# Mutating a minibinder against poly(A) polymerase I

The target is poly(A) polymerase I.

Target sequence: MNRSLLQGGFDLVEHLIGHGIGAIIAGGCARDLFFGVTPKDIDIICAGTDPETVSRALDEGGFTYEKFPKYHTGSDSDRLQGVWKIAGSEIDVILYETDCVSEAIQKFDYNLNQFALVGIQRGIEGASIRFMGAKHWSNLVRLREDARGSRAEKMEAKWLDLIAKAPMVNGRYVDQREVADVVS

Starting binder sequence: MSEEISEEQRRKLKRFRALLDVIQLDPGLTEEEKELYRKARAAVPEGNAEEAIKYIKELEEKGVIKRFRGLR

The predicted pose of the binder on its target:
């Protein structure tokens, strides 16, 4: 894992929290790290605020971004308020319509994506990856009916690949892992 | 009835609430620390700034808050 990209994600989470925005690294990046796979990008999940507050926080931090506002149709418009694609990086900021980040994670489309990085106040050396889902990732569970056919096929393939790499202790799956153990 | 809080105090409490919503997911917190978090978080929407600050100070005394640089 590229420590520079991950540190950039941690720094942005701290920045957003410093502006009163609930923020956490979760989803595909956290999932990939848990299974020892190098993620290509970072999703920062935000909650408990409005799109103007997110934009202001990014502007005050000197970030340049492309903003995608809430859509009125389609599956994402019922839970997202906006997406900010941070220029010059592989970091996206995604604002959910929930009061807190744990509620946002419950609205993900698959249980396999319900991983998050916790304990970032301890830096990369002290942070961990935690599974947050109600349905254990050892079975792939679609949580939203509107997941499209090609998405479903991609998630099945991803799950089959990742389950072969699943961390185990004493023959049992684990649900938490140290970030320092899976980055270079 | 709660006193009106300053705009600076309001911003600080919002920052602290955001931090606590994330930190509560950390398995390193004790049950006592989680309970203090819940009390602090509940006090803010009721306009009870003094009560919220009391529980925040207790979390600070336990070292939970000092570990997050954004709330100095």
């Amino acid at each position: 894992m590229n420590r520079s990209l991950l540190q950039g994600g941690f720094d942005l989470v701290e920045h957003l929290i410093g502006h009163g925005i609930g923020a956490i690294i979760a989803g595909g990046c956290a999932r990939d790290l848990f299974f020892g796979v190098t993620p290509k990008d970072i999703d920062i999940i935000c909650a408990g605020t409005d799109p103007e507050t997110v934009s202001r926080a990014l502007d005050e931090g000197g970030f340049t971004y492309e903003k995608f506002p809430k859509y009125h149709t389609g599956s994402d418009s019922d839970r997202l308020q906006g997406v900010w694609k941070i220029a010059g990086s592989e970091i996206d900021v995604i604002l959910y319509e929930t009061d807190c980040v744990s509620e946002a994670i419950q609205k993900f489309d698959y249980n396999l994506n319900q991983f998050a990085l916790v304990g970032i106040q301890r830096g990369i050396e002290g942070a961990s990856i935690r599974f947050m889902g109600a349905k254990h990732w050892s079975n792939l569970v679609r949580l939203r009916e509107d997941a499209r056919g090609s998405r479903a096929e991609k998630m099945e393939a991803k799950w089959l690949d990742l389950i072969a790499k699943a961390p185990m202790v004493n023959g049992r799956y684990v649900d938490q892992r140290e970030v320092a153990d899976v980055v270079s | 009835m709660s006193e009106e809080i300053s705009e600076e105090q309001r911003r600080k409490l919002k920052r602290f609430r955001a931090l606590l919503d994330v930190i509560q997911l950390d398995p390193g917190l004790t049950e006592e620390e989680k309970e203090l978090y819940r009390k602090a978080r509940a006090a803010v929407p009721e306009g009870n700034a003094e009560e919220a600050i009391k529980y925040i100070k207790e979390l600070e005394e336990k070292g939970v808050i000092k570990r997050f640089r954004g709330l100095r």

Every structure and effect on binding described here is a computed prediction, not a measurement.

## 1. Ile65→Val

The binder's Ile65 sits in a loop and makes no lasting contact with the target. Does Ile65→Val compromise predicted binding relative to the starting design, our first reference?

No, it roughly matches it. Val65 grazes target Gln121, while binder Arg67 stops resting against that residue. Removing one carbon seems to matter little, and the reference stays.

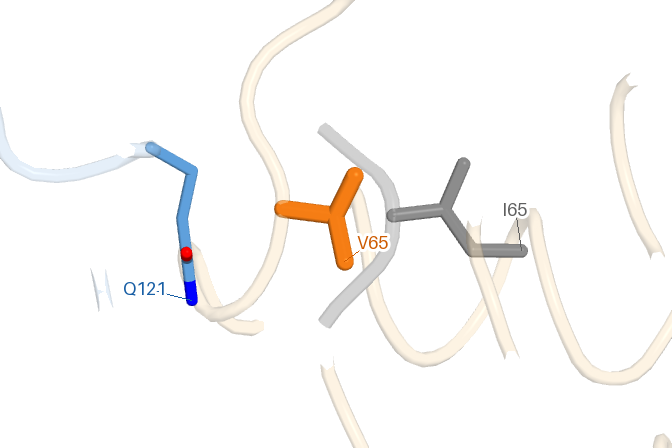
Ile65→Val beside target Gln121, with the old side chain gray, the new one orange and target residues blue. Each close-up shows one of several predicted models, with close polar atoms joined by dashes; the text follows the consensus of the predictions, so the two can differ.

## 2. Ile65→Val and Phe68→Arg

This mutant pairs Ile65→Val with Phe68→Arg, replacing a loop ring that lies against target Glu14, Ile17, Ile120 and Gln121. Is it predicted to bind worse than the reference?

No, it is far better. Arg68 forms salt bridges with target Asp11 and Glu14. In the binder's first helix, Val22 and Leu25 now meet target Ile24, though Leu25 leaves target Arg130 and Met132. Since Ile65→Val alone is neutral, the gain probably comes from placing a positive charge beside two acids. Both mutations enter the reference.

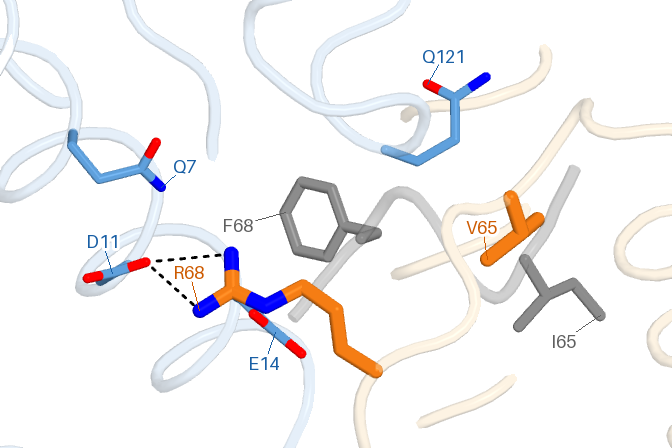
Phe68→Arg and Ile65→Val with target Gln7, Asp11, Glu14 and Gln121, the old binder overlaid on the new pose.

## 3. Arg15→Ala

Arg15, in the binder's first helix, rests on target Gly18. Should we expect Arg15→Ala to gain binding?

No, it is predicted to lose a great deal. Ala15 still touches Gly18, but binder Val22 and Leu25 leave target Ile24, and Leu25 returns to its earlier partners. The long side chain may help position the helix. Arg15 stays.

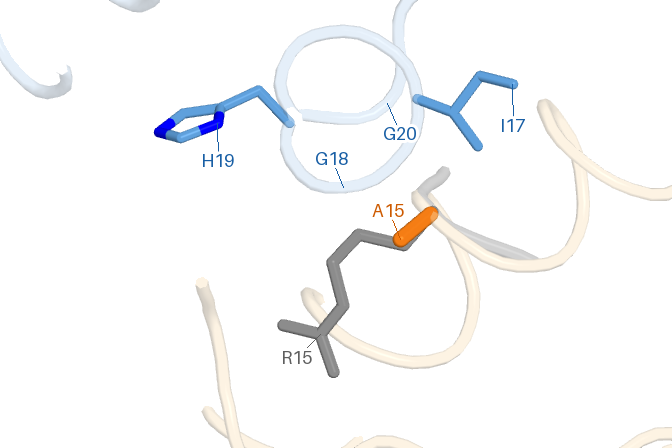
Arg15→Ala with target Ile17, Gly18, His19 and Gly20.

## 4. Arg17→Lys

On the same helix, binder Arg17 only brushes target Asp99. Which word fits the predicted binding of Arg17→Lys: stronger or weaker?

Stronger. Lys17 donates a hydrogen bond to the backbone of Asp99. The charge is unchanged, so the benefit probably lies in how the shorter side chain places its tip. This mutant becomes the reference.

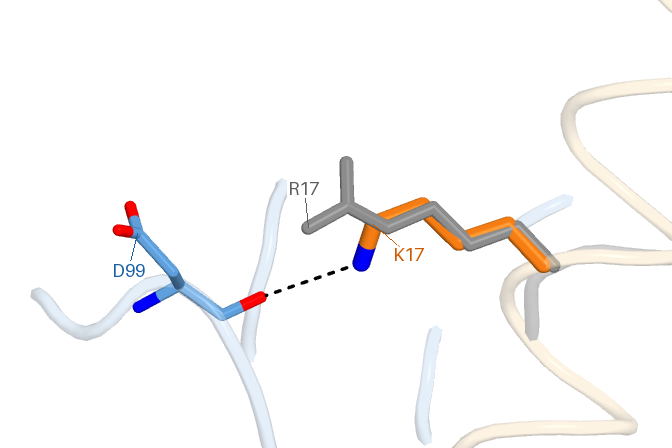
Arg17→Lys beside target Asp99.

## 5. Val22→Glu and Val64→Arg

The binder's helical Val22 sits against target Ile17 and Ile24, while its loop residue Val64 hydrogen-bonds through the backbone to target Gln121. Do Val22→Glu and Val64→Arg together compromise predicted binding?

Yes, severely, and neither is kept. The mutant cannot be placed reliably on the target. Pushing a charge against two isoleucines is a plausible cost, but the two mutations' effects cannot be separated.

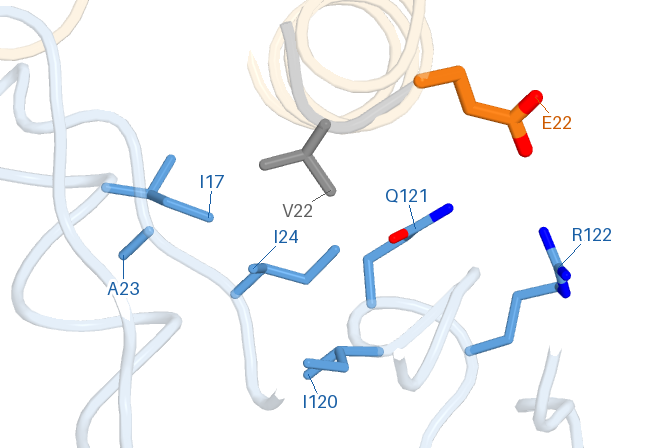
Val22→Glu among target Ile17, Ala23, Ile24, Ile120, Gln121 and Arg122.

## 6. Asp26→His

Just past the helix, binder Asp26 touches target Gly119, hydrogen-bonds to target Gln121 and forms a salt bridge with target Arg122. Is Asp26→His expected to bind worse than the reference?

Yes, much worse, and its position on the target becomes uncertain. Histidine is bulkier and mostly uncharged, so it probably cannot replace an acid that serves two polar partners at once. Asp26 stays.

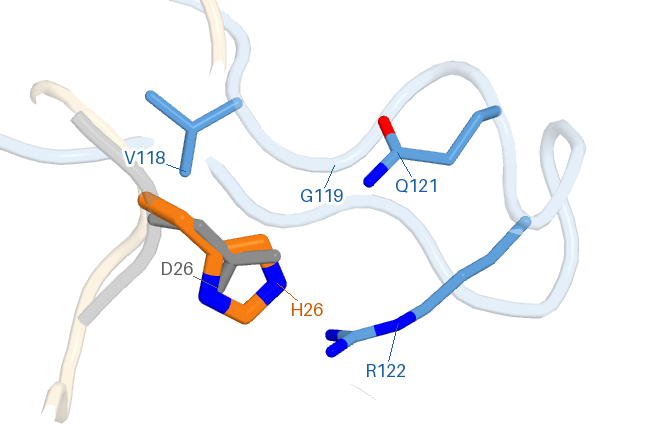
Asp26→His with target Val118, Gly119, Gln121 and Arg122.

## 7. Arg69→Lys

The binder's loop residue Arg69 has no consistent target partner in the reference. Should Arg69→Lys count as a predicted gain in binding?

No, it loses binding in the model and is dropped. Lys69 finds no steady partner either, and binder Val22 and Leu25 come away from target Ile24. The contacts at position 69 do not explain the loss.

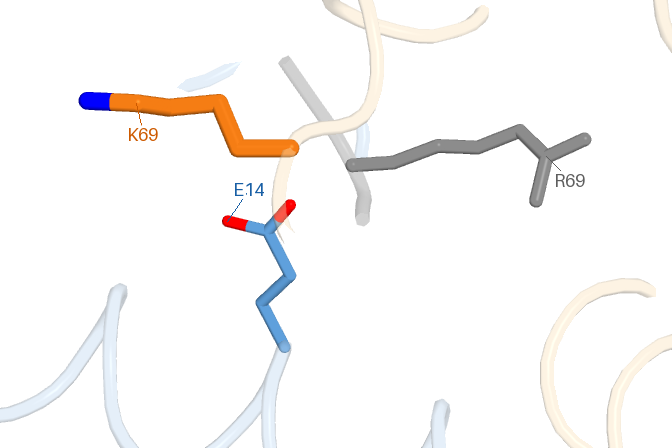
Arg69→Lys near target Glu14, the old binder overlaid on the new pose.

## 8. Pro27→Trp

Binder Pro27, in the loop after the first helix, nestles against target Val118 and Arg130. Is modelled binding stronger or weaker with Pro27→Trp?

Far weaker. Trp27 only skims Arg130, the binder shifts, and its Val22, Ile23 and Asp26 each lose a contact. A compact proline that restrains the backbone probably suits this spot better than a large aromatic ring. Pro27 stays.

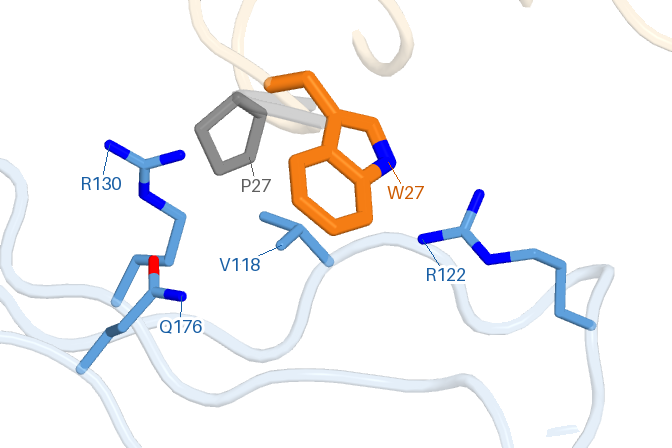
Pro27→Trp with target Val118, Arg122, Arg130 and Gln176.

## 9. Asp26→Tyr and Lys66→Trp

Binder Asp26 engages target Gly119, Gln121 and Arg122. From another loop, binder Lys66 makes a backbone-to-backbone hydrogen bond with Gln121 and leans on Arg122. Does combining Asp26→Tyr with Lys66→Trp compromise predicted binding?

Yes, greatly, so the reference stands. No dependable bound arrangement emerges. Losing the acid could be enough, as the histidine mutant suggests, though the tryptophan may also crowd the site.

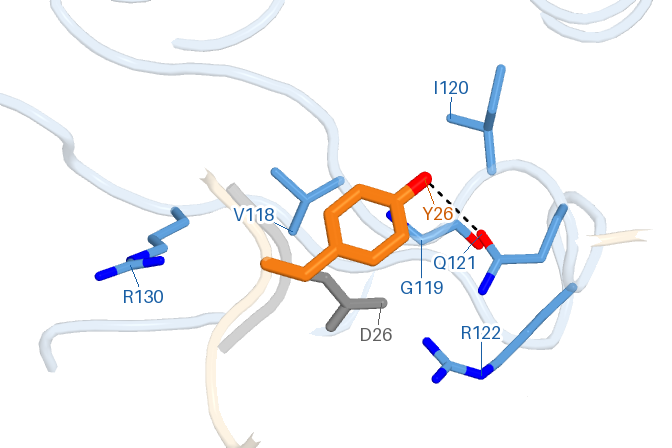
Asp26→Tyr with target Val118 through Arg122, and Arg130.

## 10. Leu29→Ala and Lys66→Arg

The binder's loop residue Leu29 lightly touches target Arg122, on which binder Lys66 also rests. Is a mutant carrying Leu29→Ala and Lys66→Arg predicted to bind worse than the reference?

Yes, far worse, and both are discarded. Its placement is too uncertain to read contacts from. Leu29 might support the binder's own loop, or Arg66 might fit poorly beside a target arginine, but neither is tested alone.

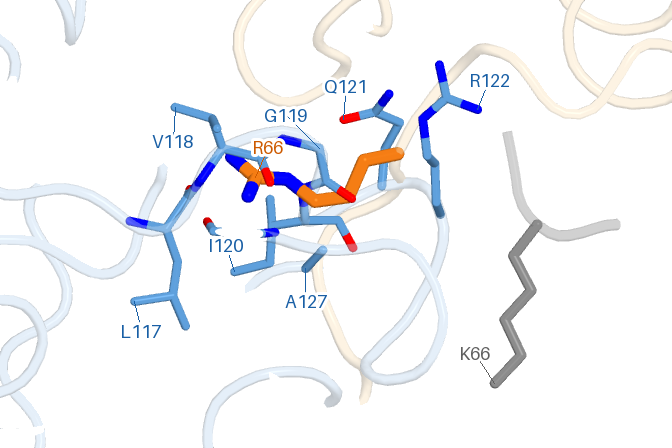
Lys66→Arg near target Leu117 through Arg122, the mutant overlaid on the earlier design's pose.

## 11. Arg67→Phe

In the reference, the binder's loop residue Arg67 has no stable contact with the target. Should we expect Arg67→Phe to gain binding?

Yes, a gain is predicted. Phe67 settles against target Glu14, Ile17 and Gln121, much of the surface that binder Phe68 originally covers. The backbones of binder Gly28 and Arg68 gain hydrogen bonds to target Arg122 and Glu14 respectively, although packing against target Ile24 loosens. The ring probably covers nonpolar surface while leaving Arg68 near the acids. This mutant becomes the reference.

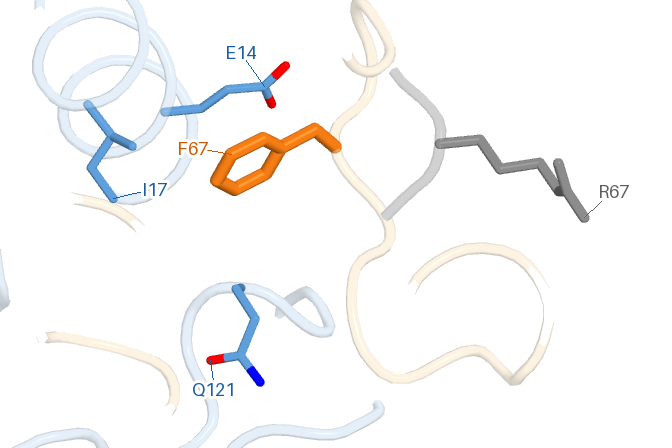
Arg67→Phe with target Glu14, Ile17 and Gln121, the old binder overlaid on the new pose.

## 12. Val22→Ala and Leu25→Ile

These two binder helix residues now make only glancing contacts, Val22 around target Ile17 and Ile120, and Leu25 around target Ile24, Val118 and Met132. With Val22→Ala and Leu25→Ile, is predicted binding stronger or weaker?

Much weaker, with no trustworthy placement on the target. Even loose nonpolar contacts may depend on size and shape, and isoleucine suits a helix less well than leucine. Either mutation could be responsible, and neither is kept.

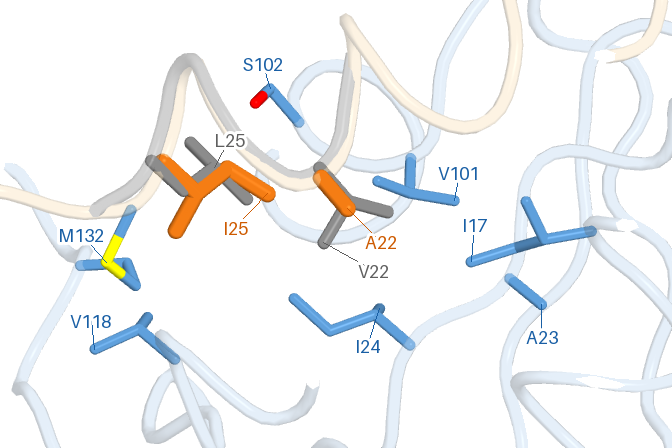
Val22→Ala and Leu25→Ile with target Ile17, Ala23, Ile24, Val101, Ser102, Val118 and Met132.

## 13. Val65→Ile

Binder Val65 now lies against target Gln121. Does restoring the original loop residue with Val65→Ile compromise predicted binding?

No, the two are about level. Ile65 touches Gln121 more lightly, while binder Leu19 and Val22 pick up target Ile17. As in the first mutant, these side chains seem interchangeable. The reference keeps Val65.

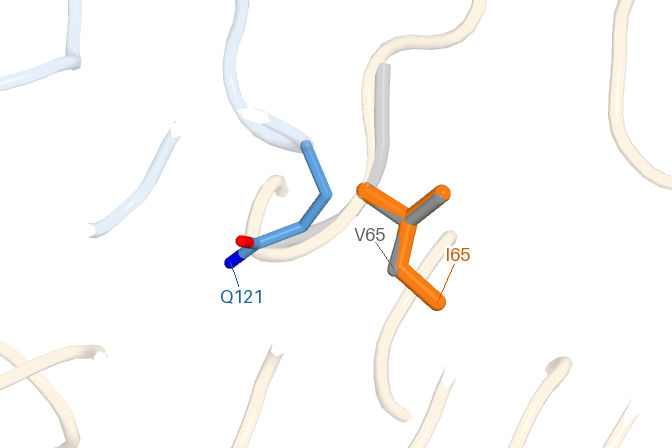
Val65→Ile beside target Gln121.

## 14. Val65→Leu

Val65→Leu puts an isomer of isoleucine in place of the same valine next to target Gln121. Is this mutant expected to bind worse than the reference?

Yes, far worse. Leu65 has no lasting target contact, and the backbones of binder Gly28 and Val64 lose their hydrogen bonds to target Arg122 and Gln121. Valine and isoleucine branch at the first side-chain carbon, whereas leucine branches one carbon farther out. That early branch may hold the loop in shape. Val65 stays.

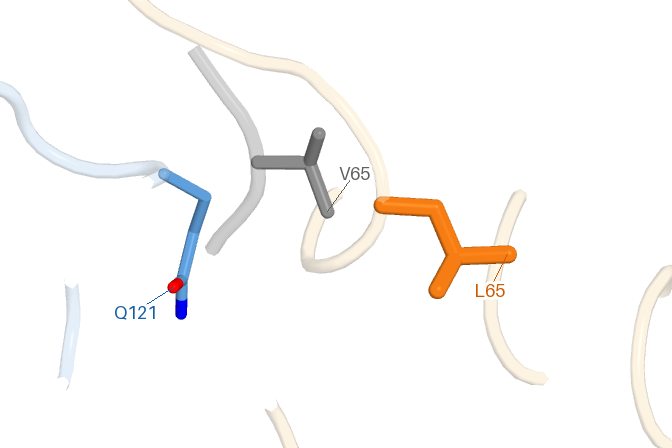
Val65→Leu beside target Gln121.

## 15. Phe67→Glu

The ring of binder Phe67 covers target Glu14, Ile17 and Gln121. Should Phe67→Glu count as a predicted gain in binding?

No, it is a large loss. Glu67 holds no steady contact, and neighbouring Arg68 loses its salt bridge to target Asp11. Both charged residues tried at position 67 fare worse than phenylalanine, suggesting a need for nonpolar surface, and target Glu14 may also repel an acid. Phe67 stays.

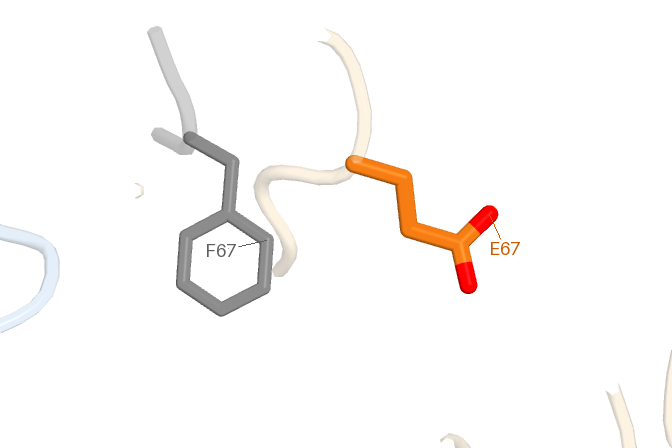
Phe67→Glu, the old binder overlaid on the new pose, with no target residue close enough to draw.

## 16. Asp21→Asn and Val64→Met

The binder's helical Asp21 rests on target Cys100, and the backbone of its loop residue Val64 bonds to target Gln121. Which describes predicted binding with Asp21→Asn and Val64→Met: stronger or weaker?

Far weaker, so the reference stands. Asn21 loses steady contact, Met64 merely grazes target Gln121 and Arg122, and binder Lys17 loses its hydrogen bond to target Asp99. Two parts of the interface seem to loosen, and neither mutation can be singled out.

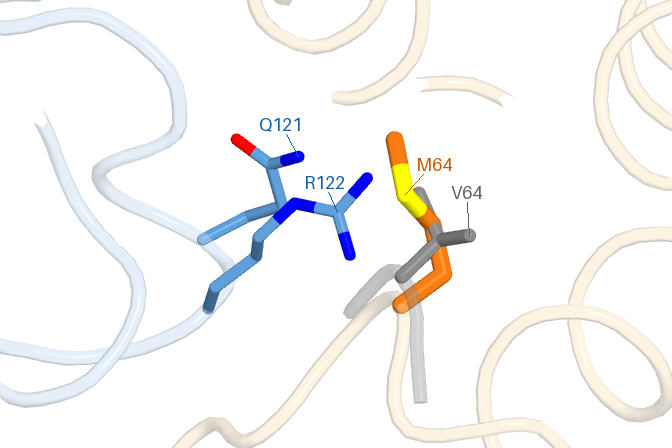
Val64→Met with target Gln121 and Arg122.

## 17. Gly63→Glu and Val65→Ala

In the binder's last loop, Gly63 just reaches target Arg122 and Val65 sits against target Gln121. Do Gly63→Glu and Val65→Ala compromise predicted binding?

Yes, heavily, and both are dropped. Glu63 only brushes Gln121, Ala65 has no steady partner, and binder Gly28 loses its hydrogen bond to Arg122. Alanine lacks the branch that seems useful at position 65, but losing glycine's flexibility could also explain the result.

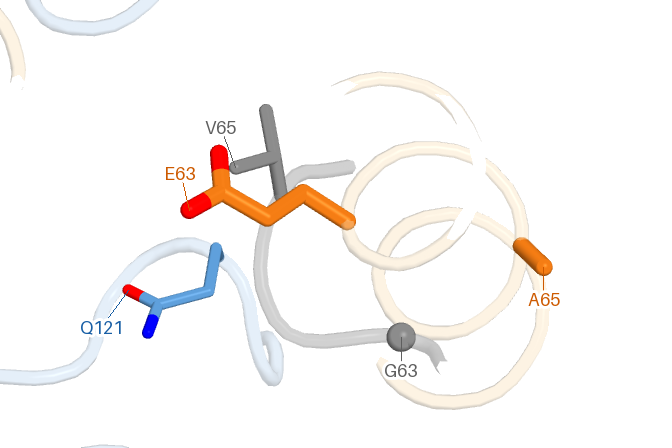
Gly63→Glu and Val65→Ala near target Gln121, the old binder overlaid on the new pose.

## What this target wants from a binder

The best design is mutant 11, which carries Arg17→Lys, Ile65→Val, Arg67→Phe and Phe68→Arg. It is predicted to bind far better than the start, and its interface is modelled with confidence.

Final binder sequence: MSEEISEEQRRKLKRFKALLDVIQLDPGLTEEEKELYRKARAAVPEGNAEEAIKYIKELEEKGVVKFRRGLR

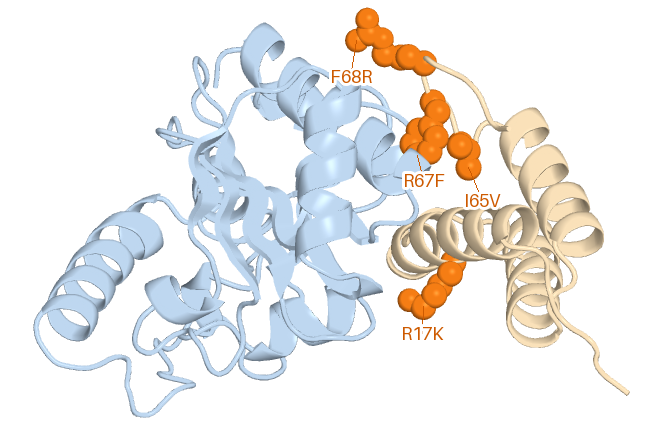
The final complex, with the target pale blue, the binder pale orange and side chains that differ from the start as orange spheres.

Against the target helix bearing Asp11, Glu14 and Ile17, the predictions favor an aromatic ring at binder position 67 and arginine at 68. They also prefer arginine to lysine at 69, which in the final design hydrogen-bonds to target Glu14 and His15.

Around target Gln121 and Arg122, they favor an acid at binder position 26, followed by a compact proline, and valine or isoleucine at 65. The backbones of binder Gly28, Val64 and Lys66 supply hydrogen bonds here, so loop shape probably matters along with side-chain chemistry.

Along the binder's first helix, they favor Arg15 against target Gly18 and Lys17 beside target Asp99. Keeping binder Asp21, Val22 and Leu25 also looks prudent, though that evidence comes only from paired mutations.

The clearest things to avoid in the binder, according to the predictions, are alanine at 15, loss of the acid at 26, a bulky tryptophan at 27, leucine at 65 and an acid at 67.